# A two-helix minibinder against CbiX

The surface this binder covers on CbiX, a cobalamin biosynthesis protein from unclassified Betaproteobacteria, runs from a cluster of glycine- and histidine-containing loops, across a hydrophobic patch, to the C-terminal helix. The 63-residue binder lays two helices over it, joined by a short loop. All the structures and outcomes here come from computation and, though plausible, have not been checked by experiment.

Target sequence: MKRGLIVLGHGSRDPLWADTLKALRERLHIALPGTEVEPAYLEFLKPTLAQCADALWQRGCRDIAVLPVFVAEGVHLRQKLPQLVERARSGREGLAMQLLPAMGDLPEVQEGVVRFVQGRLAR

Starting binder: DEELEEEIEFYKEQLELAMSLLDFVMSDPNSDPEQKRELIFIIGVMMQQTILVIIYLEEERNQ

A model of the two together, with the target as the first chain:
């Protein structure tokens, strides 16, 4: 089964703000051979989360992880994102979806920062 | 409304912490250049998307 990864950002009315997810998507695509990596947006830009999940499902992905690209999640996003993921999964036979913590809340990201600071101060 | 204001303040506080970390990483002349670039990229991407959330919520507040 193919694995999918959705990098989820907010979106903007200003198209100049879209380039950062493209760069992140490209780096992940290179680092994760065999994983289909695509961006999705909460507002203003396409694809939406559901549209992105549908496209990946049609390409044969049956396990899709969703990575919210934020420093943290406020109350609204913490309530909204699980509902959006379930709606994106619903009606697509055999599809499993997993909502990851926001990128800034990932223990691995936080540990990387700690190790960086520890290394600097140990010199 | 109070919940909207609290959420805007939450994101602004998180963004301020991320900016402080970015300044710390950028100001270190002795760190491994590859590791430094990776952290700057990661922090920057998260900050950009969080800024877009703040802008959206402020527009909602001003309705």

Swaps always refer to the binder. Each variant is compared with the working design, meaning the best one so far.

## The helix ends and the target loops

F10Y+L21K+L52I is expected to hurt, so the starting design stays. Y10 adds a hydrogen bond to the backbone of target E73, but K21 gives up the leucine's hydrophobic contact with target V113. I52 keeps target H10 and W17 while losing G11 and S12. These losses may outweigh the new bond.

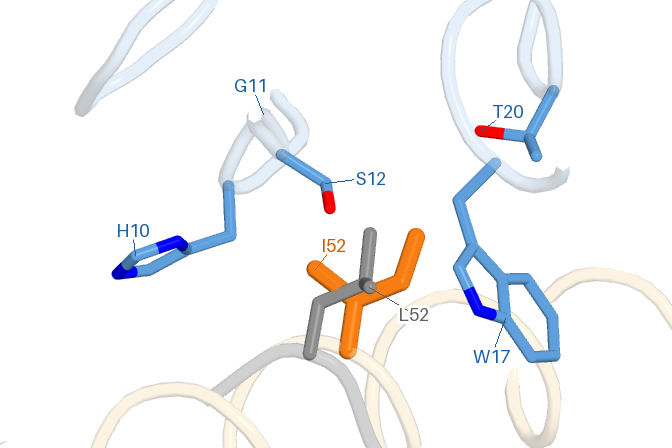
L52I beside target H10, G11, S12 and W17, with the old side chain gray, the new one orange and target residues blue. Throughout, dashed lines are the polar contacts of just the one model drawn; only those that persist from model to model count as bonds in the text.

F41M+Y56F is predicted to be tolerated, with no real gain, and is not kept. Binder F41 spans target A23, L24 and R27, whereas methionine reaches only L24. F56 lacks the hydroxyl that bonded to target E43, but its ring still lies against H10, E43 and F44, which suggests the hydroxyl is dispensable.

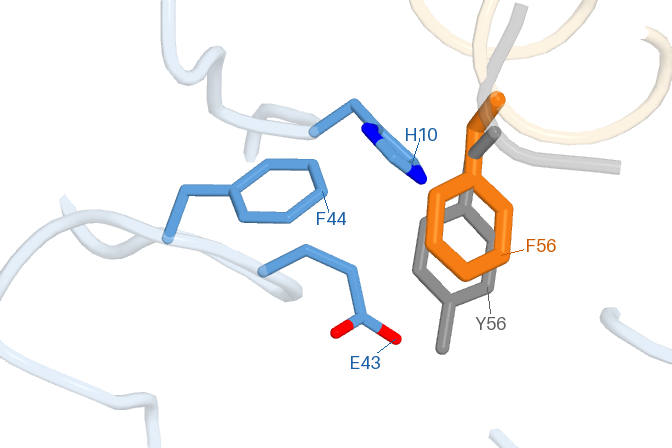
Y56F with target H10, E43 and F44.

E7D+Y56F is predicted to boost binding and becomes the working design. In the first helix, E7 touched target H76 and bonded to its backbone. The shorter aspartate nestles against target G74 and V75 and bonds to the backbones of both V75 and H76. A carboxylate suits the exposed amides at the start of a helix like this one. F56 behaves as before, so D7 is the likelier source of the gain, though it is not tested alone.

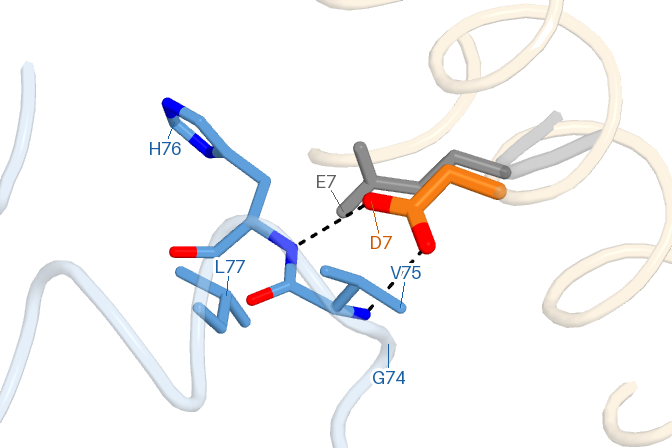
E7D with target G74, V75, H76 and L77.

D28S+L52N leaves predicted binding about the same and is set aside. N52 trades contact with target W17 for a hydrogen bond to the G11 backbone. In the binder's loop, S28 touches target F116 but loses the aspartate's contact with R120 and its salt bridge to R123. Gains and losses may roughly cancel.

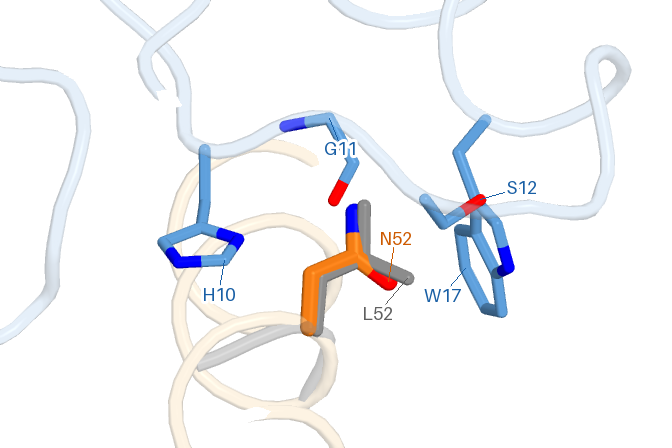
L52N with target H10, G11, S12 and W17.

## The second helix and its neighbours

E3D+F10I+M47R+Q48M is predicted to be severely damaging. The variant cannot be placed reliably on the target, so only the old contacts offer clues. Binder F10 covered target A72, E73 and G74, and Q48 lay against target W17 while bonding to T20. Binder E3 and M47 were marginal. Losing the ring or bringing a charge near target V71 could each be costly.

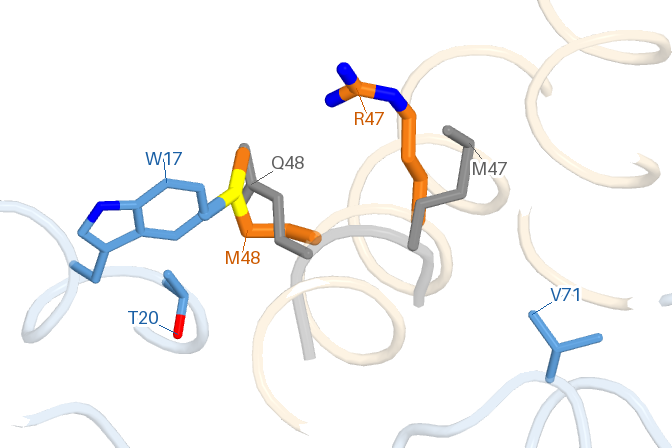
Q48M and M47R with target W17, T20 and V71.

D7E+L21M+L52G+V53A is expected to hurt badly, and its bound arrangement is uncertain. It undoes the aspartate, alters the residue facing target V113, and strips back side chains that covered target H10, G11, S12, W17 and F70. Glycine also tends to destabilize helices, so both shape and packing may suffer.

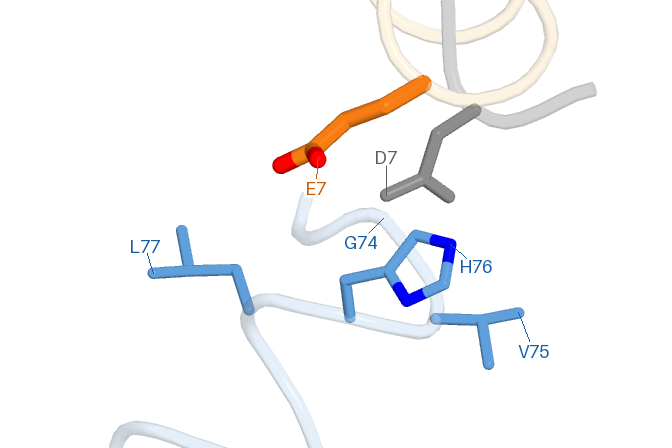
D7E with target G74, V75, H76 and L77.

With Q49F+L52Y, predicted binding diminishes sharply, and no dependable complex emerges. Binder Q49 sat among target G9, V69 and F70 and bonded to the backbone of H10. Phenylalanine cannot make that bond, and two aromatic rings a helical turn apart may be too bulky against this loop.

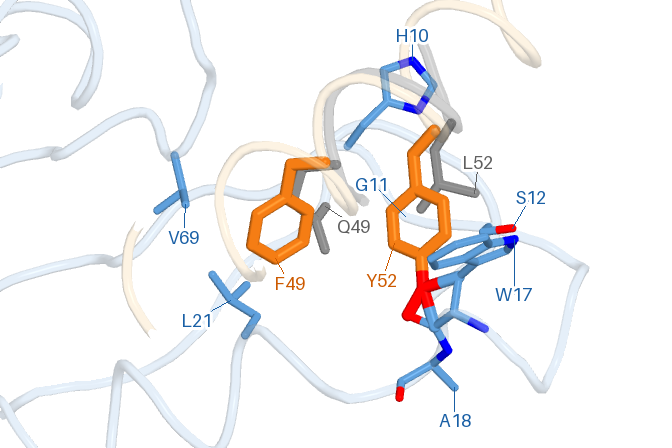
Q49F and L52Y with target H10, G11, S12, W17 and V69.

N30Q+Q35L+V53T is predicted to do heavy damage. Positions 30 and 35 keep their target partners, R123 and F116, and Q30 adds a backbone hydrogen bond. T53 retains target H10 but loses F70, while nearby binder T50 loses both its packing and its hydrogen bond with target V71. A hydroxyl in place of a valine methyl may unsettle this hydrophobic spot, although the swaps are not separated.

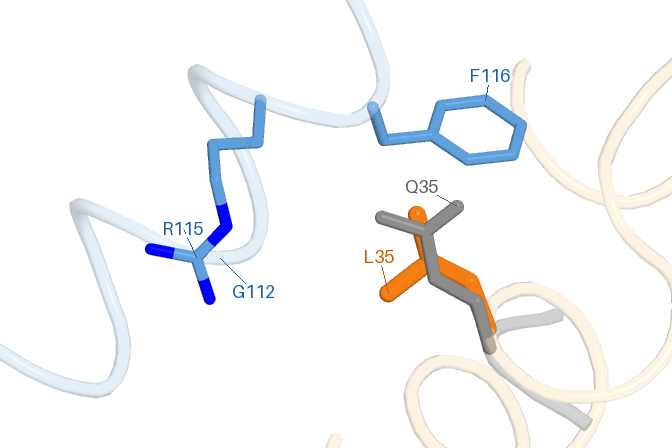
Q35L with target G112, R115 and F116.

## The flanking target helices and the rim

S27W+F41E+L52N is expected to hurt a great deal. W27 loses the serine's hydrogen bond to target R120 and finds no lasting partner. E41 forms a salt bridge with target R27 but gives up the ring's cover of A23 and L24. N52 again bonds to the target G11 backbone. Since that swap appeared in a neutral variant, suspicion falls more on the other two.

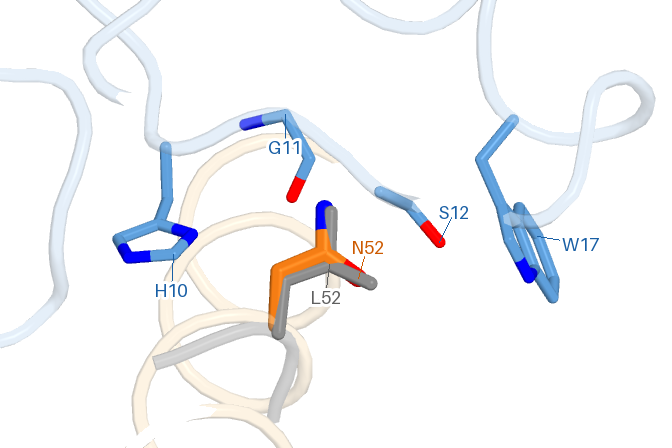
L52N with target H10, G11, S12 and W17.

E3V+D7E+Q35T+F56A is predicted to diminish binding. A56 only grazes target H10, where the ring also covered E43 and F44, and T35 no longer holds target F116. E7 still bonds to target V75 and H76, and V3 loses only a faint contact. Reduced packing at both ends of the second helix is a plausible cause.

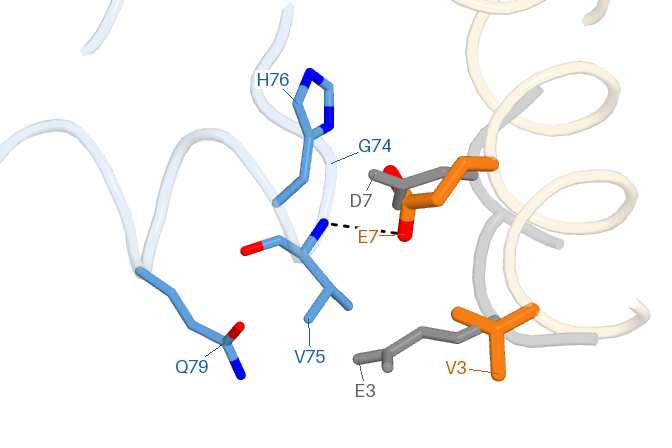
D7E and E3V with target G74, V75, H76 and Q79.

For L39E+F41L+V45R, the prediction is severe damage, with no trustworthy placement of the binder. In the working design, L39 rests on target F116, F41 on target A23, L24 and R27, and V45 between target L24 and V69. Putting two charges into this largely hydrophobic stripe probably carries a steep cost in lost hydration.

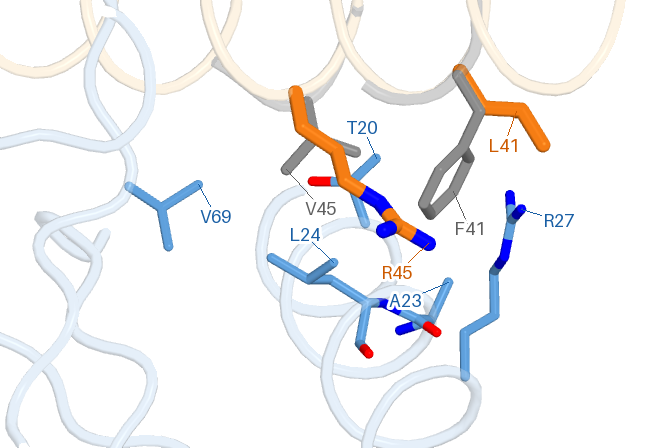
F41L and V45R, laid onto the earlier design's pose, with target T20, A23, L24, R27 and V69.

M47L+L52T is predicted to diminish binding greatly. M47 only brushed target V71, and leucine makes no steady contact there. T52 keeps target W17 but lets go of H10, G11 and S12, while binder Q49 and T50 lose packing against target G9 and V71. Like isoleucine earlier, threonine branches close to the backbone and may fit this loop poorly. The working design still carries just E7D+Y56F.

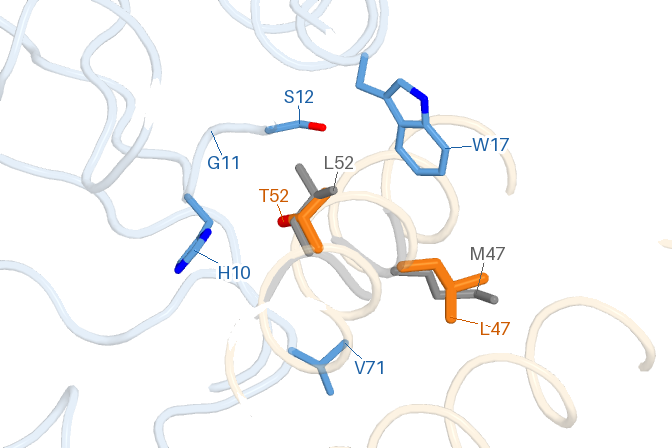
L52T and M47L with target H10, G11, S12, W17 and V71.

## The connecting loop and the length of the second helix

Q14K+D28S+Q35L+R37E is predicted to be advantageous, and all four swaps are carried forward. Binder R37 had no steady partner, whereas E37 forms a salt bridge with target R27, with binder F41 still in place. S28 gives up the bridge to target R123 but touches F116 and bonds to R120, as binder F24 and S27 lose their own bonds to that arginine. K14 and L35 keep target A72 and F116, respectively. The charge reversal at 37 is an attractive explanation, but cannot be credited alone.

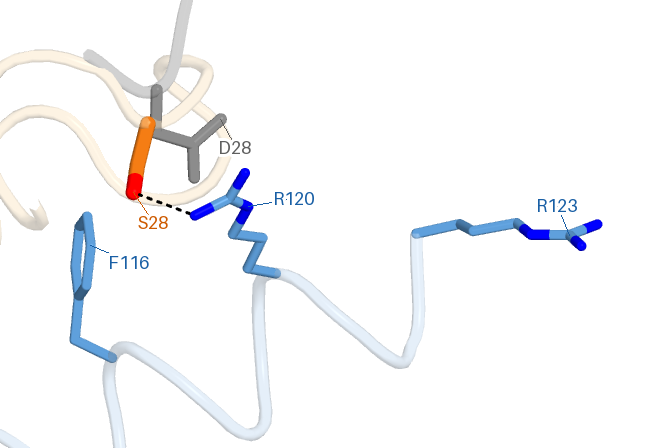
D28S with target F116, R120 and R123.

E9Q+M47S+L52N is expected to help and gives the next working design. Position 9 stays out of contact, and 47 remains at the fringe of target V71. N52 keeps the leucine's contacts with target H10, S12 and W17 and adds G11, bonding to its backbone. Binder Q49 also picks up target G9. Unlike in the earlier asparagine variants, the bond comes without sacrificing W17, which may be why this combination fares better.

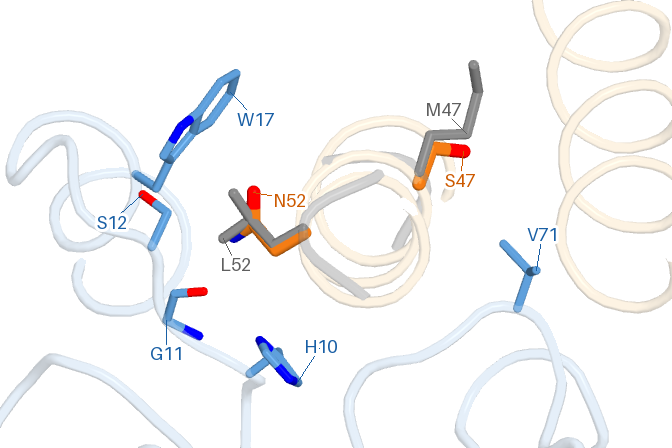
L52N and M47S with target H10, G11, S12, W17 and V71.

S31P+E34K is predicted to make little difference and is not adopted. Serine and proline alike just skim target G119, and neither charge at 34 finds a steady partner. Both positions seem peripheral.

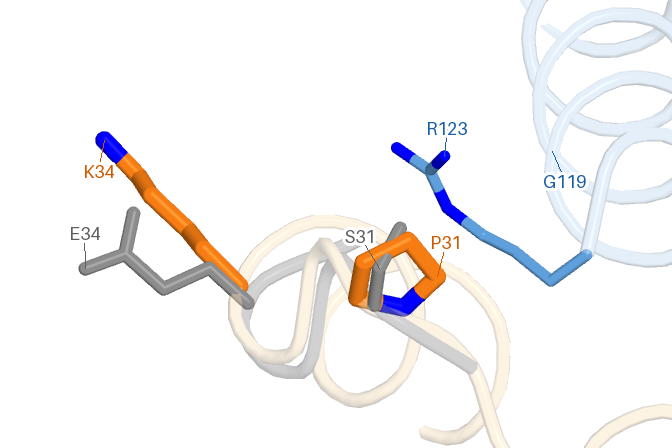
S31P and E34K with target G119 and R123.

E37D+F41M+T50V is expected to be very damaging, and leaves the binder without a reliable position. The shorter aspartate may not reach target R27, and valine lacks the hydroxyl with which T50 presumably bonds to the target V71 backbone. F41M removes the ring from target A23, L24 and R27, but was tolerated in an earlier pairing, which points toward the other swaps or the combination.

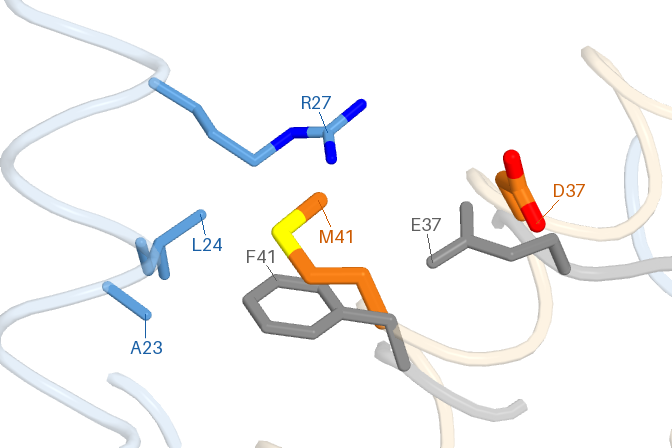
F41M and E37D with target A23, L24 and R27.

S31P+I42A+I51S is predicted to be tolerated without improving matters, so the working design stands. I42 touched target M103 and V109, while alanine scarcely reaches M103. P31 now rests against target G119, and S51 comes within faint reach of target W17. The contacts do not readily explain why losing the isoleucine at 42 costs so little.

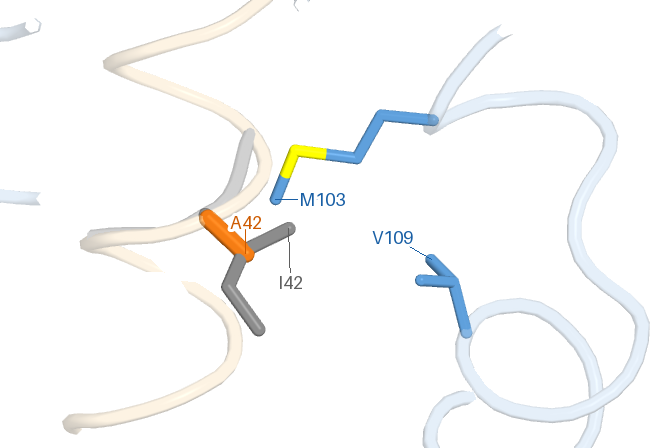
I42A with target M103 and V109.

D7G+F24Y+L39F+F41L is predicted to diminish binding steeply. G7 loses the aspartate's whole grip on target G74, V75 and H76. L41 keeps only target R27, and binder E37 loses its salt bridge to that arginine, though E38 gains one. F39 retains target G112, V113 and F116, and Y24 adds target V117, so the losses at 7 and 41 look the likelier culprits.

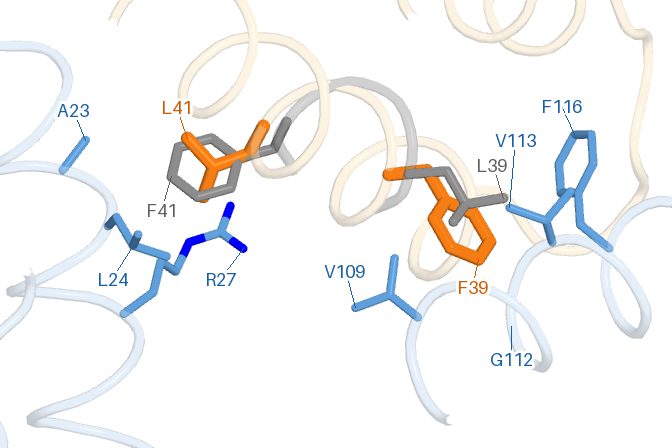
L39F and F41L with target A23, L24, R27, G112, V113 and F116.

## The whole interface

The best design overall carries E7D+E9Q+Q14K+D28S+Q35L+R37E+M47S+L52N+Y56F. It is predicted to bind far better than the start, and its interface is modelled with confidence.

Final binder: DEELEEDIQFYKEKLELAMSLLDFVMSSPNSDPELKEELIFIIGVMSQQTINVIIFLEEERNQ

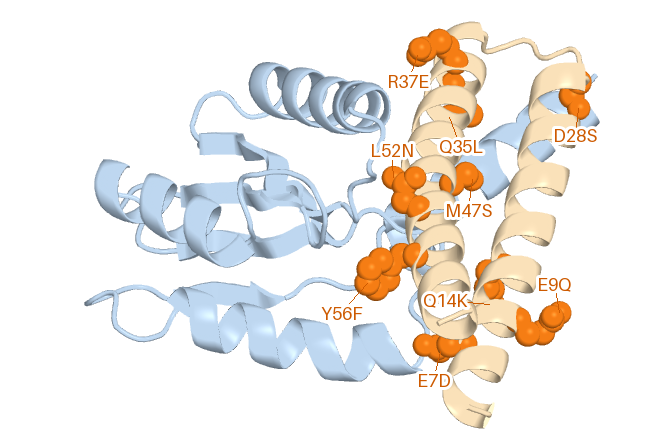
The final complex, with the target pale blue, the binder pale orange and side chains that differ from the start as orange spheres.

The predictions favor polar side chains that meet the target's exposed backbone: aspartate at binder position 7 for V75 and H76, glutamine at 49 for H10 and G11, and threonine at 50 for V71. Asparagine at 52 fares best where it bonds to target G11 and still touches W17. Binder Y11, never varied, bonds to the backbone of target G74.

Around these, the favored surface is hydrophobic. Binder F41 covers target A23 and L24, with V45 alongside, and M46 and V53 meet the target stretch around F70. Binder L21, F24, L35 and L39 line the helix bearing target V113 and F116, and a ring at 56 lies against target H10 and F44. At the edge, the best design sets glutamate at 37 opposite target R27 and serine at 28 against target R120, while positions 31, 34, 42 and 51 appear forgiving.

Because every variant combines swaps, the things to avoid are inferences. The predictions disfavor charges at 21, 39, 41 or 45, glycine at 7, alanine at 56, and a smaller or more polar residue at 53. They also argue against glycine, tyrosine or β-branched residues at 52, and against side chains at 49 and 50 that cannot hydrogen-bond to the target backbone.